Target, a thioesterase superfamily protein from Cellulosilyticum: MIKSNLLSRVETMQFVLPEHLNGMGNMHGGEIMKLMDNTAGLVFVRHAEGNAVTAAVNDLKMIKPIPAKSVVRCVGELIETGRTSMKVCVQVFIEDVQTGSTTLASEGLFIGVAVDQAGKPREVAKVKIEKTA

Starting antibody Fv: VH: EVQLVESGGGLVQPGGSLRLSCAASGFTFAYEEMTWVRQAPGKGLEWVSVIDIAGVTYYADSVKGRFTISRHNSKNTLFLQMNSLRAEDTAVYYCARDRYNDGIDVWGQGTTVTVSS VL: DIQMTQSPSSLSASVGDRVTITCRASQSISIDLNWYQQKPGKAPKLLIFAASRLQTGAPSRFSGSGSGTDFTLTISSLQPEDFATYYCQQNGGHSTWTFGQGTKLEIK

In silico complex, binder last:
């Protein structure tokens, strides 16, 4: 079975609130990771059409601090599948609400494994890579 | 710089055992599917076994029950344990990276297994 | 299992010739077909994947086409270094893969 990456692509957005901040007034690294993992998880479950677990995070880059009062946009795209695994590229962008500009702040490769109700690995559809119009 | 190097081939009598090893470098081994492909002298390619990133294994019918594929991710090493060897198992055994959707894109040089009395 | 039949089993051609090798699957495999080149004494090398996608580093004179059950590998202008055996391989079966028997190309 083949399934388009566009059917699983996820974009999530949120405000950076005071509870998200570290002591320097920027979004805490743990909150950034949580946002990225949740975004990847949504891509995993949409492609697998069922449960999945995050197996690893690879090539994580914290490129730029995310300041208070930012809007962040997190984009997850499936780029590769194995027999039971999914590799999702996750990118976090910040928007300056005063100027409308956007900047890449973080990115990483999230690797998930589809699982059945017993937690055992199960197979996923092969991905067909298509680009957004 | 991506490399796969097999070792452990040799001469063995029918009914014997061998363990092949494959050392990987130049890529994140733990997150790639790995396969063994063999080629008998003067013959074509035959897929043998694959192990995915979750440790799920698959075997060709000709080796099922006799061969075991495994991996040690922290040492970047793939293994093939071959038991109950038969003359028809005589071949060059290739370690390879299985990109599933994109074919088998990296191959080792092969190691020779000879099963003969 | 899905059986892969290559044709011809061997052929001779001259430098500069256009060469076509075919591969037939026993059942539809969509575009899940790969082509490999193997020179004597060497490991196989991936040339084409997904029926028609040229592998990075493969010469542009190689091309693949087909879908379903019938596939072709074409060498547009044969070079001396193209002396080799060529294998097709399906990856459309559930978790198991098979190779064609091979086509030996000899340069005259």
């Amino acid at each position: 079975m083949i399934k388009s990456n566009l059917l699983s692509r996820v974009e999530t957005m949120q405000f950076v609130l005071p509870e998200h901040l570290n002591g320097m007034g920027n979004m805490h690294g743990g909150e950034i990771m949580k946002l990225m993992d949740n975004t990847a998880g949504l891509v995993f479950v949409r492609h697998a059409e069922g449960n999945a677990v995050t197996a690893a995070v690879n090539d994580l880059k914290m490129i730029k601090p995310i300041p208070a009062k930012s809007v962040v946009r997190c984009v997850g795209e499936l780029i590769e599948t194995g027999r039971t695994s999914m590799k999702v590229c996750v990118q976090v962008f910040i928007e300056d609400v005063q100027t409308g500009s956007t900047t890449l702040a973080s990115e990483g490769l999230f690797i998930g494994v589809a699982v059945d109700q017993a937690g055992k690995p199960r197979e996923v559809a092969k991905v067909k890579i298509e680009k957004t119009a | 710089e991506v490399q796969l190097v097999e070792s452990g081939g040799g001469l063995v009598q029918p009914g014997g055992s061998l363990r092949l090893s494959c050392a990987a470098s130049g890529f994140t081994f733990a997150y790639e599917e790995m396969t063994w492909v063999r080629q008998a002298p003067g013959k074509g390619l035959e897929w043998v076994s694959v192990i995915d990133i979750a440790g799920v294994t698959y075997y060709a019918d000709s080796v099922k029950g006799r061969f075991t594929i495994s991996r040690h991710n922290s040492k970047n090493t793939l293994f093939l344990q071959m038991n109950s060897l038969r003359a028809e198992d005589t071949a060059v055994y290739y370690c390879a990276r299985d990109r599933y959707n994109d074919g088998i894109d990296v191959w080792g040089q092969g190691t020779t297994v000879t099963v003969s009395s | 299992d899905i059986q892969m039949t290559q044709s011809p089993s061997s052929l001779s051609a001259s430098v500069g010739d256009r060469v076509t090798i075919t591969c037939r699957a026993s059942q539809s495999i969509s575009i899940d077909l790969n082509w490999y080149q193997q020179k004597p004494g060497k490991a196989p090398k991936l040339l084409i994947f997904a029926a028609s996608r040229l592998q990075t580093g493969a010469p542009s004179r190689f091309s693949g086409s087909g879908s379903g059950t019938d596939f072709t590998l074409t060498i547009s202008s044969l070079q001396p270094e193209d002396f080799a055996t060529y294998y097709c391989q399906q990856n459309g079966g559930h978790s198991t893969w098979t190779f064609g028997q091979g086509t030996k190309l000899e340069i005259k």

The site spanned the target's Glu80 to Lys87 strand-loop-strand segment, neighbouring strand residues Ala56, Asn58, Ile111 and Val113, and the stretch from Pro121 to Val127. Numbering is sequential along each chain. Nothing was measured; all structures and binding effects were computational predictions.

The model suggested that heavy-chain Tyr100Trp/light-chain Trp97Gln left affinity higher than at the start. Like the tyrosine, heavy-chain Trp100 lay against target Gly82, Arg83 and Lys126, and it added a backbone hydrogen bond to Lys126. Light-chain Gln97 gave up most of the old packing on target Arg83, which light-chain His94 now touched. The larger heavy-chain ring may have covered the site better, though neither mutation was isolated. Both were carried forward.

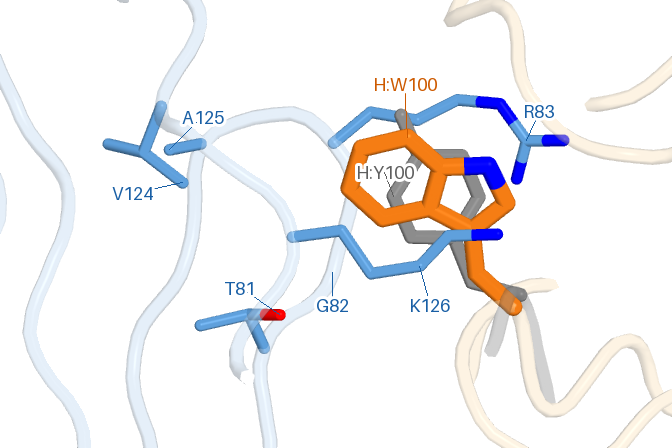
Heavy-chain Tyr100Trp near target Gly82, Arg83 and Lys126, with the old side chain gray, the new one orange and target residues blue. Here and below, any dashes link polar atoms that lie close in one sampled model; the text goes by what most predictions agree on, which may be fewer bonds.

Given heavy-chain Tyr31Phe/Asn101Gln, the model expected improved binding. Phe31 kept the tyrosine's contacts with target Ala56, Asn58 and Ile111 and its backbone hydrogen bond to Lys87, so the hydroxyl seemed dispensable on this largely nonpolar patch. Gln101 still hydrogen-bonded to target Thr81 and the Val127 backbone, trading a Thr81 backbone bond for packing on Lys126. Heavy-chain Trp100 lost its backbone bond, and the contacts did not clearly explain the gain. This mutant became the best design so far.

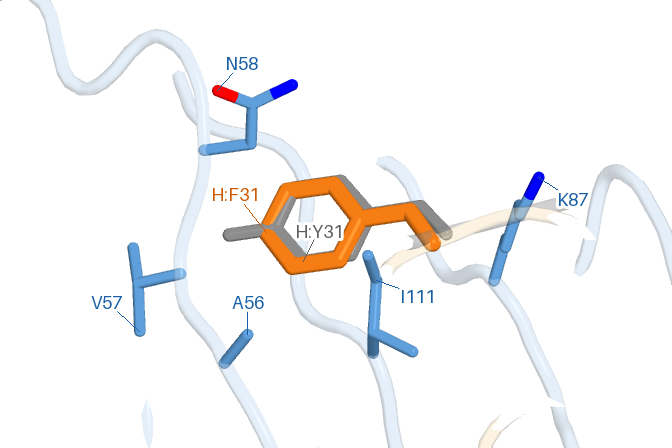
Heavy-chain Tyr31Phe near target Ala56, Asn58, Lys87 and Ile111.

Heavy-chain Asp52Tyr/Arg99Glu was evaluated next and predicted to bind far more loosely than the best design so far. Asp52 had hydrogen-bonded to target Thr84, and Arg99 had formed a salt bridge with target Glu80. The mutant could not be placed reliably; a bulky ring at a small polar contact, or an acid facing an acid, could have been responsible.

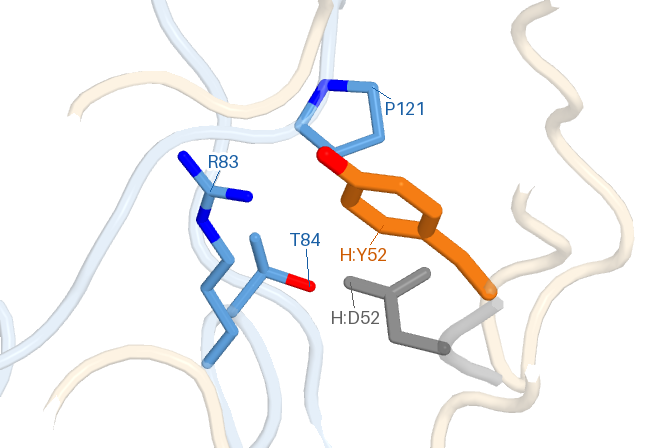
Heavy-chain Asp52Tyr near target Arg83, Thr84 and Pro121.

For heavy-chain Asp98Glu/Trp100Pro, predicted affinity went down. Glu98 preserved the salt bridge to target Arg83, but Pro100 reached only Gly82, abandoning Arg83 and Lys126. Heavy-chain Gln101 also lost its bond to the target Val127 backbone. The missing ring seemed the likelier cause.

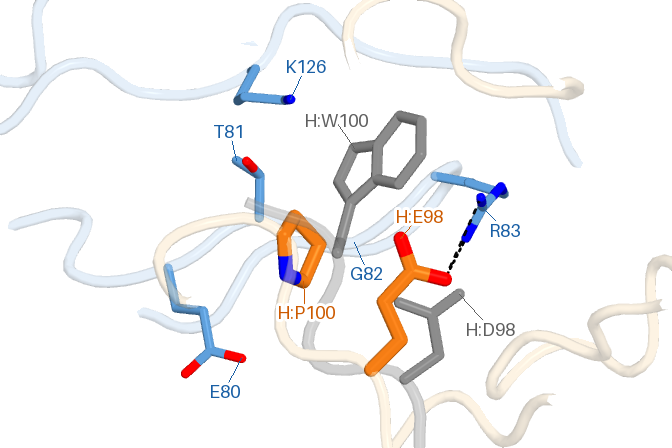
Heavy-chain Asp98Glu/Trp100Pro near target Gly82, Arg83 and Lys126.

When heavy-chain Arg99Pro/light-chain Asp32Tyr was modeled, the complex was strongly destabilized. Heavy-chain Pro99 only grazed target Glu80, while light-chain Tyr32 rested on target Ile2 and Lys126. Each replaced a salt bridge, to Glu80 and Lys126 respectively, and the new packing apparently could not compensate.

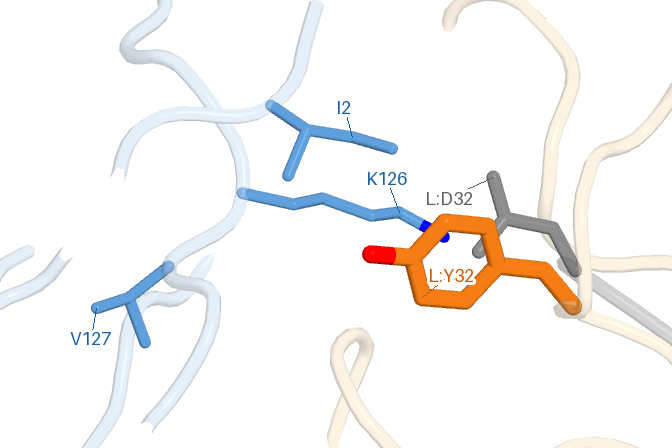
Light-chain Asp32Tyr near target Ile2, Lys126 and Val127.

The heavy-chain Tyr58Phe/Asp98Thr mutant was predicted to be highly detrimental to binding. Phe58 stayed on target Arg83 but, lacking the hydroxyl, lost the hydrogen bond and packing with Glu123. Neutral Thr98 gave up the salt bridge to target Arg83 and found no lasting contact. Either loss could have mattered.

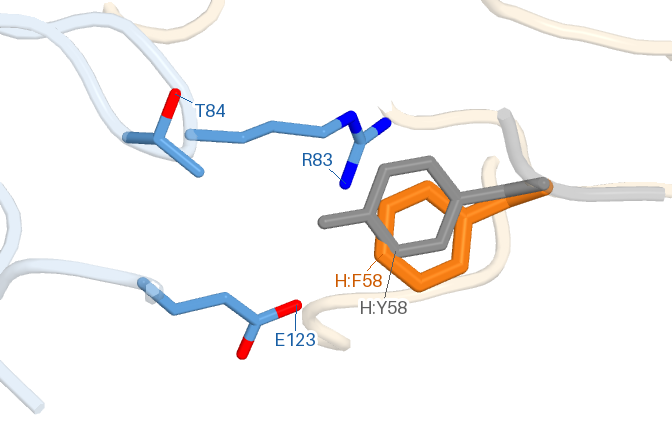
Heavy-chain Tyr58Phe near target Arg83, Thr84 and Glu123.

The model suggested that heavy-chain Ile53Val/Tyr58Asn lowered affinity. One carbon shorter, Val53 still touched target Ser85 but no longer Val113. Asn58 held neither of the tyrosine's partners, target Arg83 and Glu123. Both side chains appeared to lack reach.

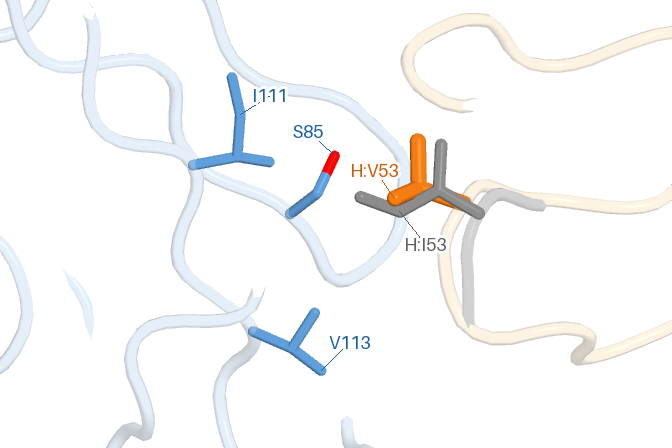
Heavy-chain Ile53Val near target Ser85, Ile111 and Val113.

With heavy-chain Glu33Gln/Asp52Gln, the model expected greatly diminished binding. Glu33 had gripped target Arg83 through both a salt bridge and a hydrogen bond to its backbone, with Asp52 bonded to neighbouring Thr84. No dependable binding geometry emerged. Amides can hydrogen-bond, but presumably could not substitute for the charge at 33 or the short acid at 52.

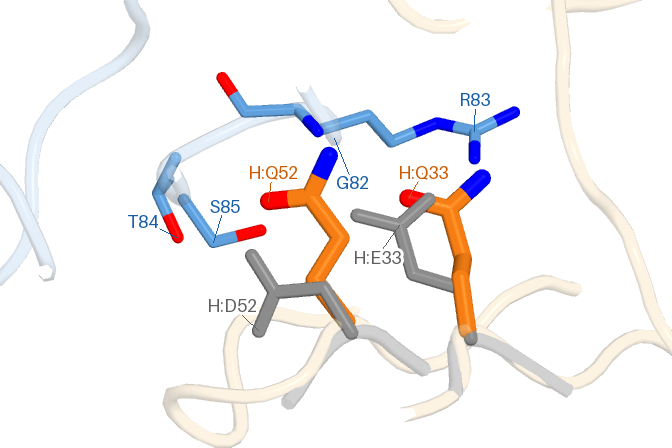
Heavy-chain Glu33Gln/Asp52Gln laid onto the earlier design's pose, near target Gly82, Arg83, Thr84 and Ser85.

Heavy-chain Phe31Gly/Tyr58Asp gave a looser predicted binder than the best design so far. Gly31 kept the backbone bond to target Lys87, which needs no side chain, but left Ala56, Asn58 and Ile111 uncovered. Heavy-chain Asp58 made no persistent contact, even with target Arg83, so an opposite charge seemed no replacement for the ring.

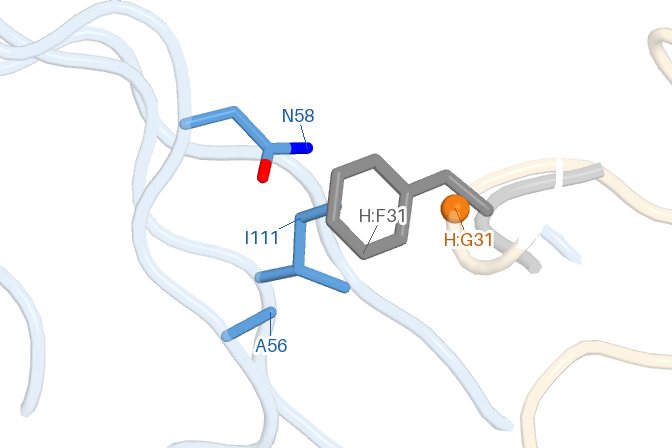
Heavy-chain Phe31Gly near target Ala56, Asn58 and Ile111.

For heavy-chain Val56Leu/Gln101Trp, computed affinity fell sharply. Val56 had sat against target Pro121, and Gln101 had linked target Thr81 to Val127. Both replacements were larger, and tryptophan lacks the amide's pairing of donor and acceptor. Crowding was plausible, but the mutant's placement was too uncertain to tell.

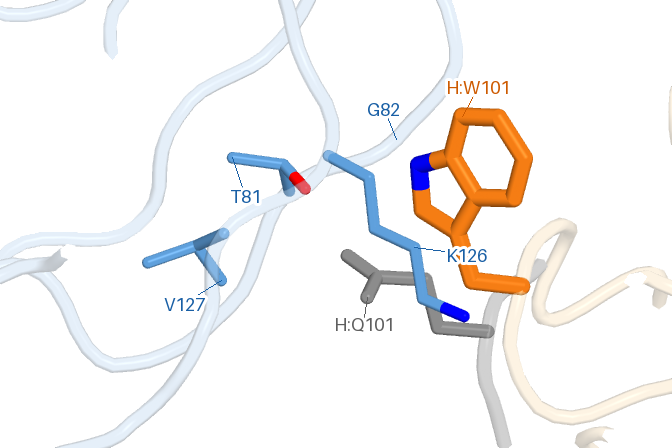
Heavy-chain Gln101Trp near target Thr81, Gly82, Lys126 and Val127.

Modeling heavy-chain Phe31Tyr/Trp100Pro gave a much less stable complex. Tyr31 reproduced the phenylalanine's contacts. Pro100 again touched only target Gly82, and heavy-chain Gln101 slipped off target Lys126. The loss of the tryptophan was again suspect, although the contacts did not clearly show why this proline mutant fared worse than the earlier one.

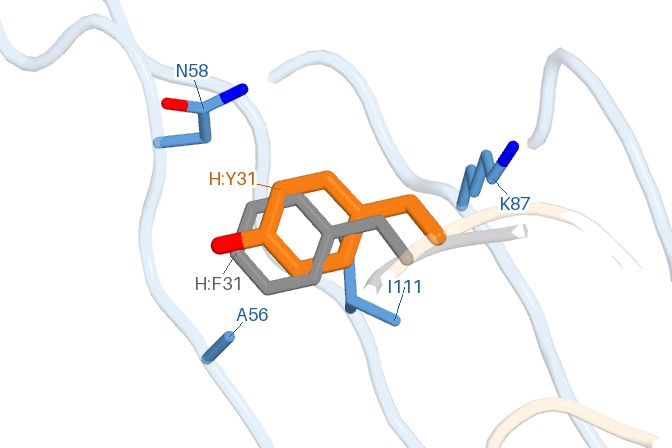
Heavy-chain Phe31Tyr near target Ala56, Asn58, Lys87 and Ile111.

The computed verdict on heavy-chain Val50Tyr/Ala54Glu was strongly detrimental. Val50 had packed against target Arg83, and Ala54 against the nonpolar Val113 and Pro121. The model settled on no trustworthy arrangement. Extra bulk at 50, or a charge pressed against hydrocarbon at 54, may have disrupted the fit.

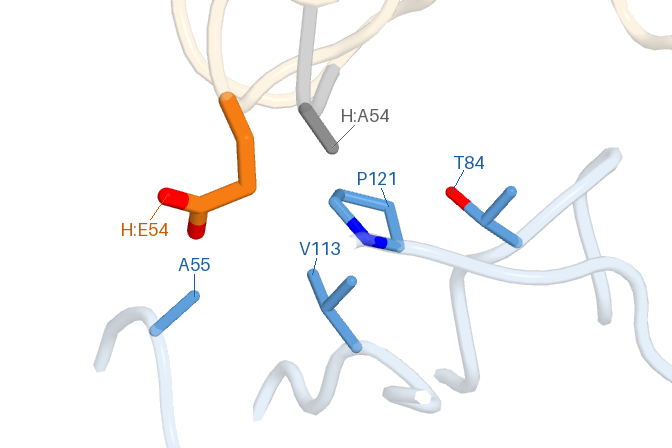
Heavy-chain Ala54Glu near target Thr84, Val113 and Pro121.

The model suggested that heavy-chain Trp100Tyr/Gln101Asn, restoring both starting residues, left affinity lower. Tyr100 touched the same three target residues as the tryptophan. Asn101 retained target Thr81 and Lys126 but missed the Val127 backbone. At least one of the two larger side chains therefore appeared useful, even though the contacts changed little.

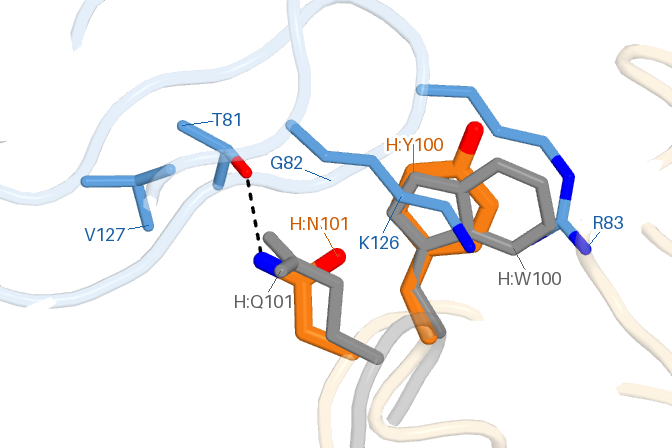
Heavy-chain Trp100Tyr/Gln101Asn near target Thr81, Gly82, Arg83, Lys126 and Val127.

Given heavy-chain Trp100Ile/Gln101Thr, the model expected much weaker binding. Ile100 covered target Gly82 and Arg83 but not Lys126. Thr101 touched target Lys126 but lost the hydrogen bonds to Thr81 and Val127. These shorter, branched side chains seemed unable to span both sides of the site.

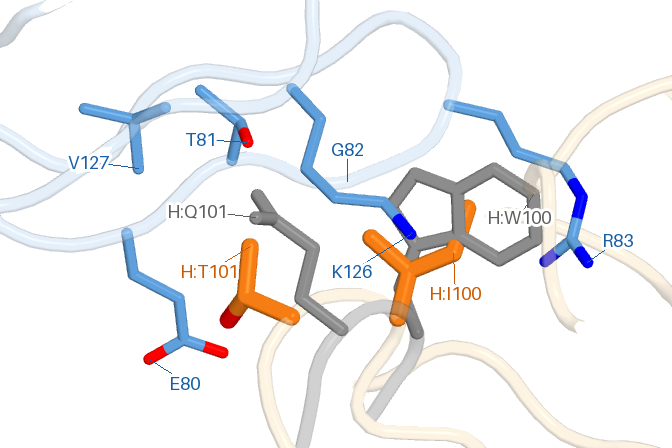
Heavy-chain Trp100Ile/Gln101Thr near target Thr81, Gly82, Arg83, Lys126 and Val127.

Heavy-chain Phe31Tyr/Gln101Glu was predicted to bind more loosely than the best design so far. Tyr31 again matched the phenylalanine's contacts. Glu101 added a bond to the target Thr81 backbone but lost the one to Val127, perhaps because a carboxylate cannot donate a hydrogen bond. It touched target Lys126 without forming a salt bridge.

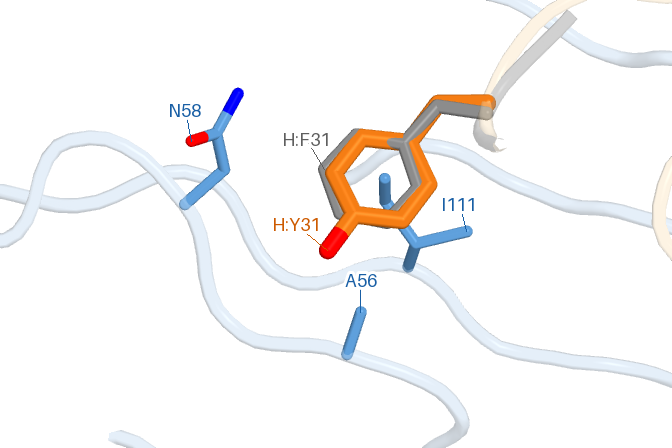
Heavy-chain Phe31Tyr near target Ala56, Asn58 and Ile111.

For heavy-chain Val50Asp/Trp100Asp, predicted affinity dropped steeply. Asp50 formed a salt bridge with target Arg83, and Asp100 with target Lys126. However, heavy-chain Glu33 and Asp98 lost their bridges to Arg83, light-chain Asp32 lost its bridge to Lys126, and position 100 now packed only on Gly82. The new acids apparently competed for charges that already had partners.

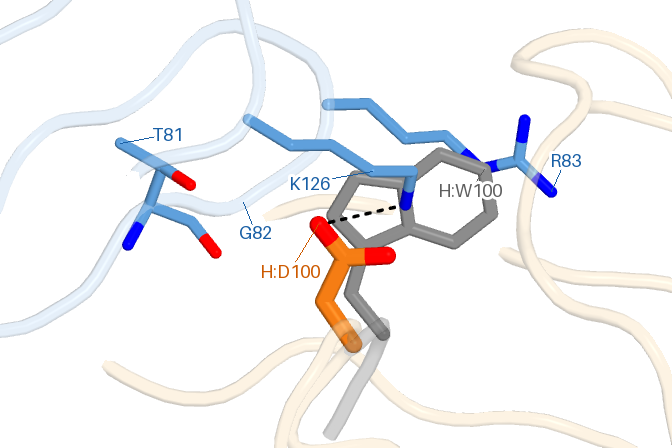
Heavy-chain Val50Asp/Trp100Asp near target Gly82, Arg83 and Lys126.

The best design overall was the second mutant, carrying heavy-chain Tyr31Phe/Tyr100Trp/Asn101Gln and light-chain Trp97Gln. It had a confidently modeled interface and was predicted to bind far better than the starting antibody.

Final sequence: VH: EVQLVESGGGLVQPGGSLRLSCAASGFTFAFEEMTWVRQAPGKGLEWVSVIDIAGVTYYADSVKGRFTISRHNSKNTLFLQMNSLRAEDTAVYYCARDRWQDGIDVWGQGTTVTVSS VL: DIQMTQSPSSLSASVGDRVTITCRASQSISIDLNWYQQKPGKAPKLLIFAASRLQTGAPSRFSGSGSGTDFTLTISSLQPEDFATYYCQQNGGHSTQTFGQGTKLEIK

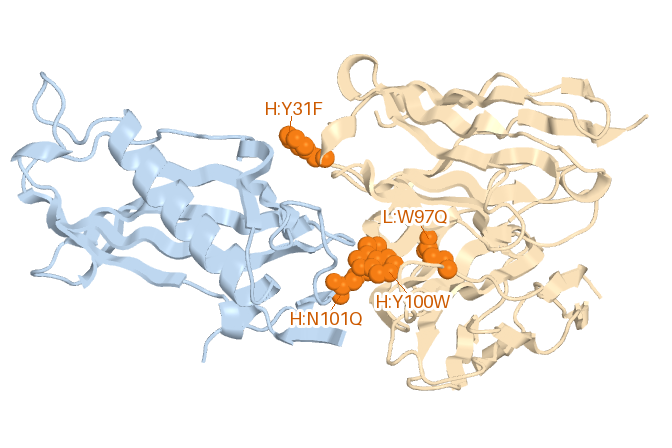
The final complex, with the target pale blue, the binder pale orange and side chains that differ from the start as orange spheres.

Because mutations came in pairs, preferences at single positions remained inferences. The predictions favored a large aromatic at heavy-chain 100, ideally tryptophan, across target Gly82, Arg83 and Lys126, beside heavy-chain Gln101 linking target Thr81 and Val127. They favored one set of charged partners: heavy-chain Glu33 and Asp98 for target Arg83, heavy-chain Arg99 for target Glu80, and light-chain Asp32 for target Lys126.

Elsewhere on the heavy chain, they favored a ring at 31 over target Ala56, Asn58 and Ile111, Asp52 for target Thr84, and Tyr58 with its hydroxyl for target Glu123. Compact nonpolar heavy-chain residues suited the rest: Val50 against target Arg83, and Ile53, Ala54 and Val56 along target Val113 and Pro121. The predictions disfavored shrinking the aromatics, placing proline at heavy-chain 99 or 100, adding bulk at the compact contacts, and either removing the established salt bridges or crowding them with more acids.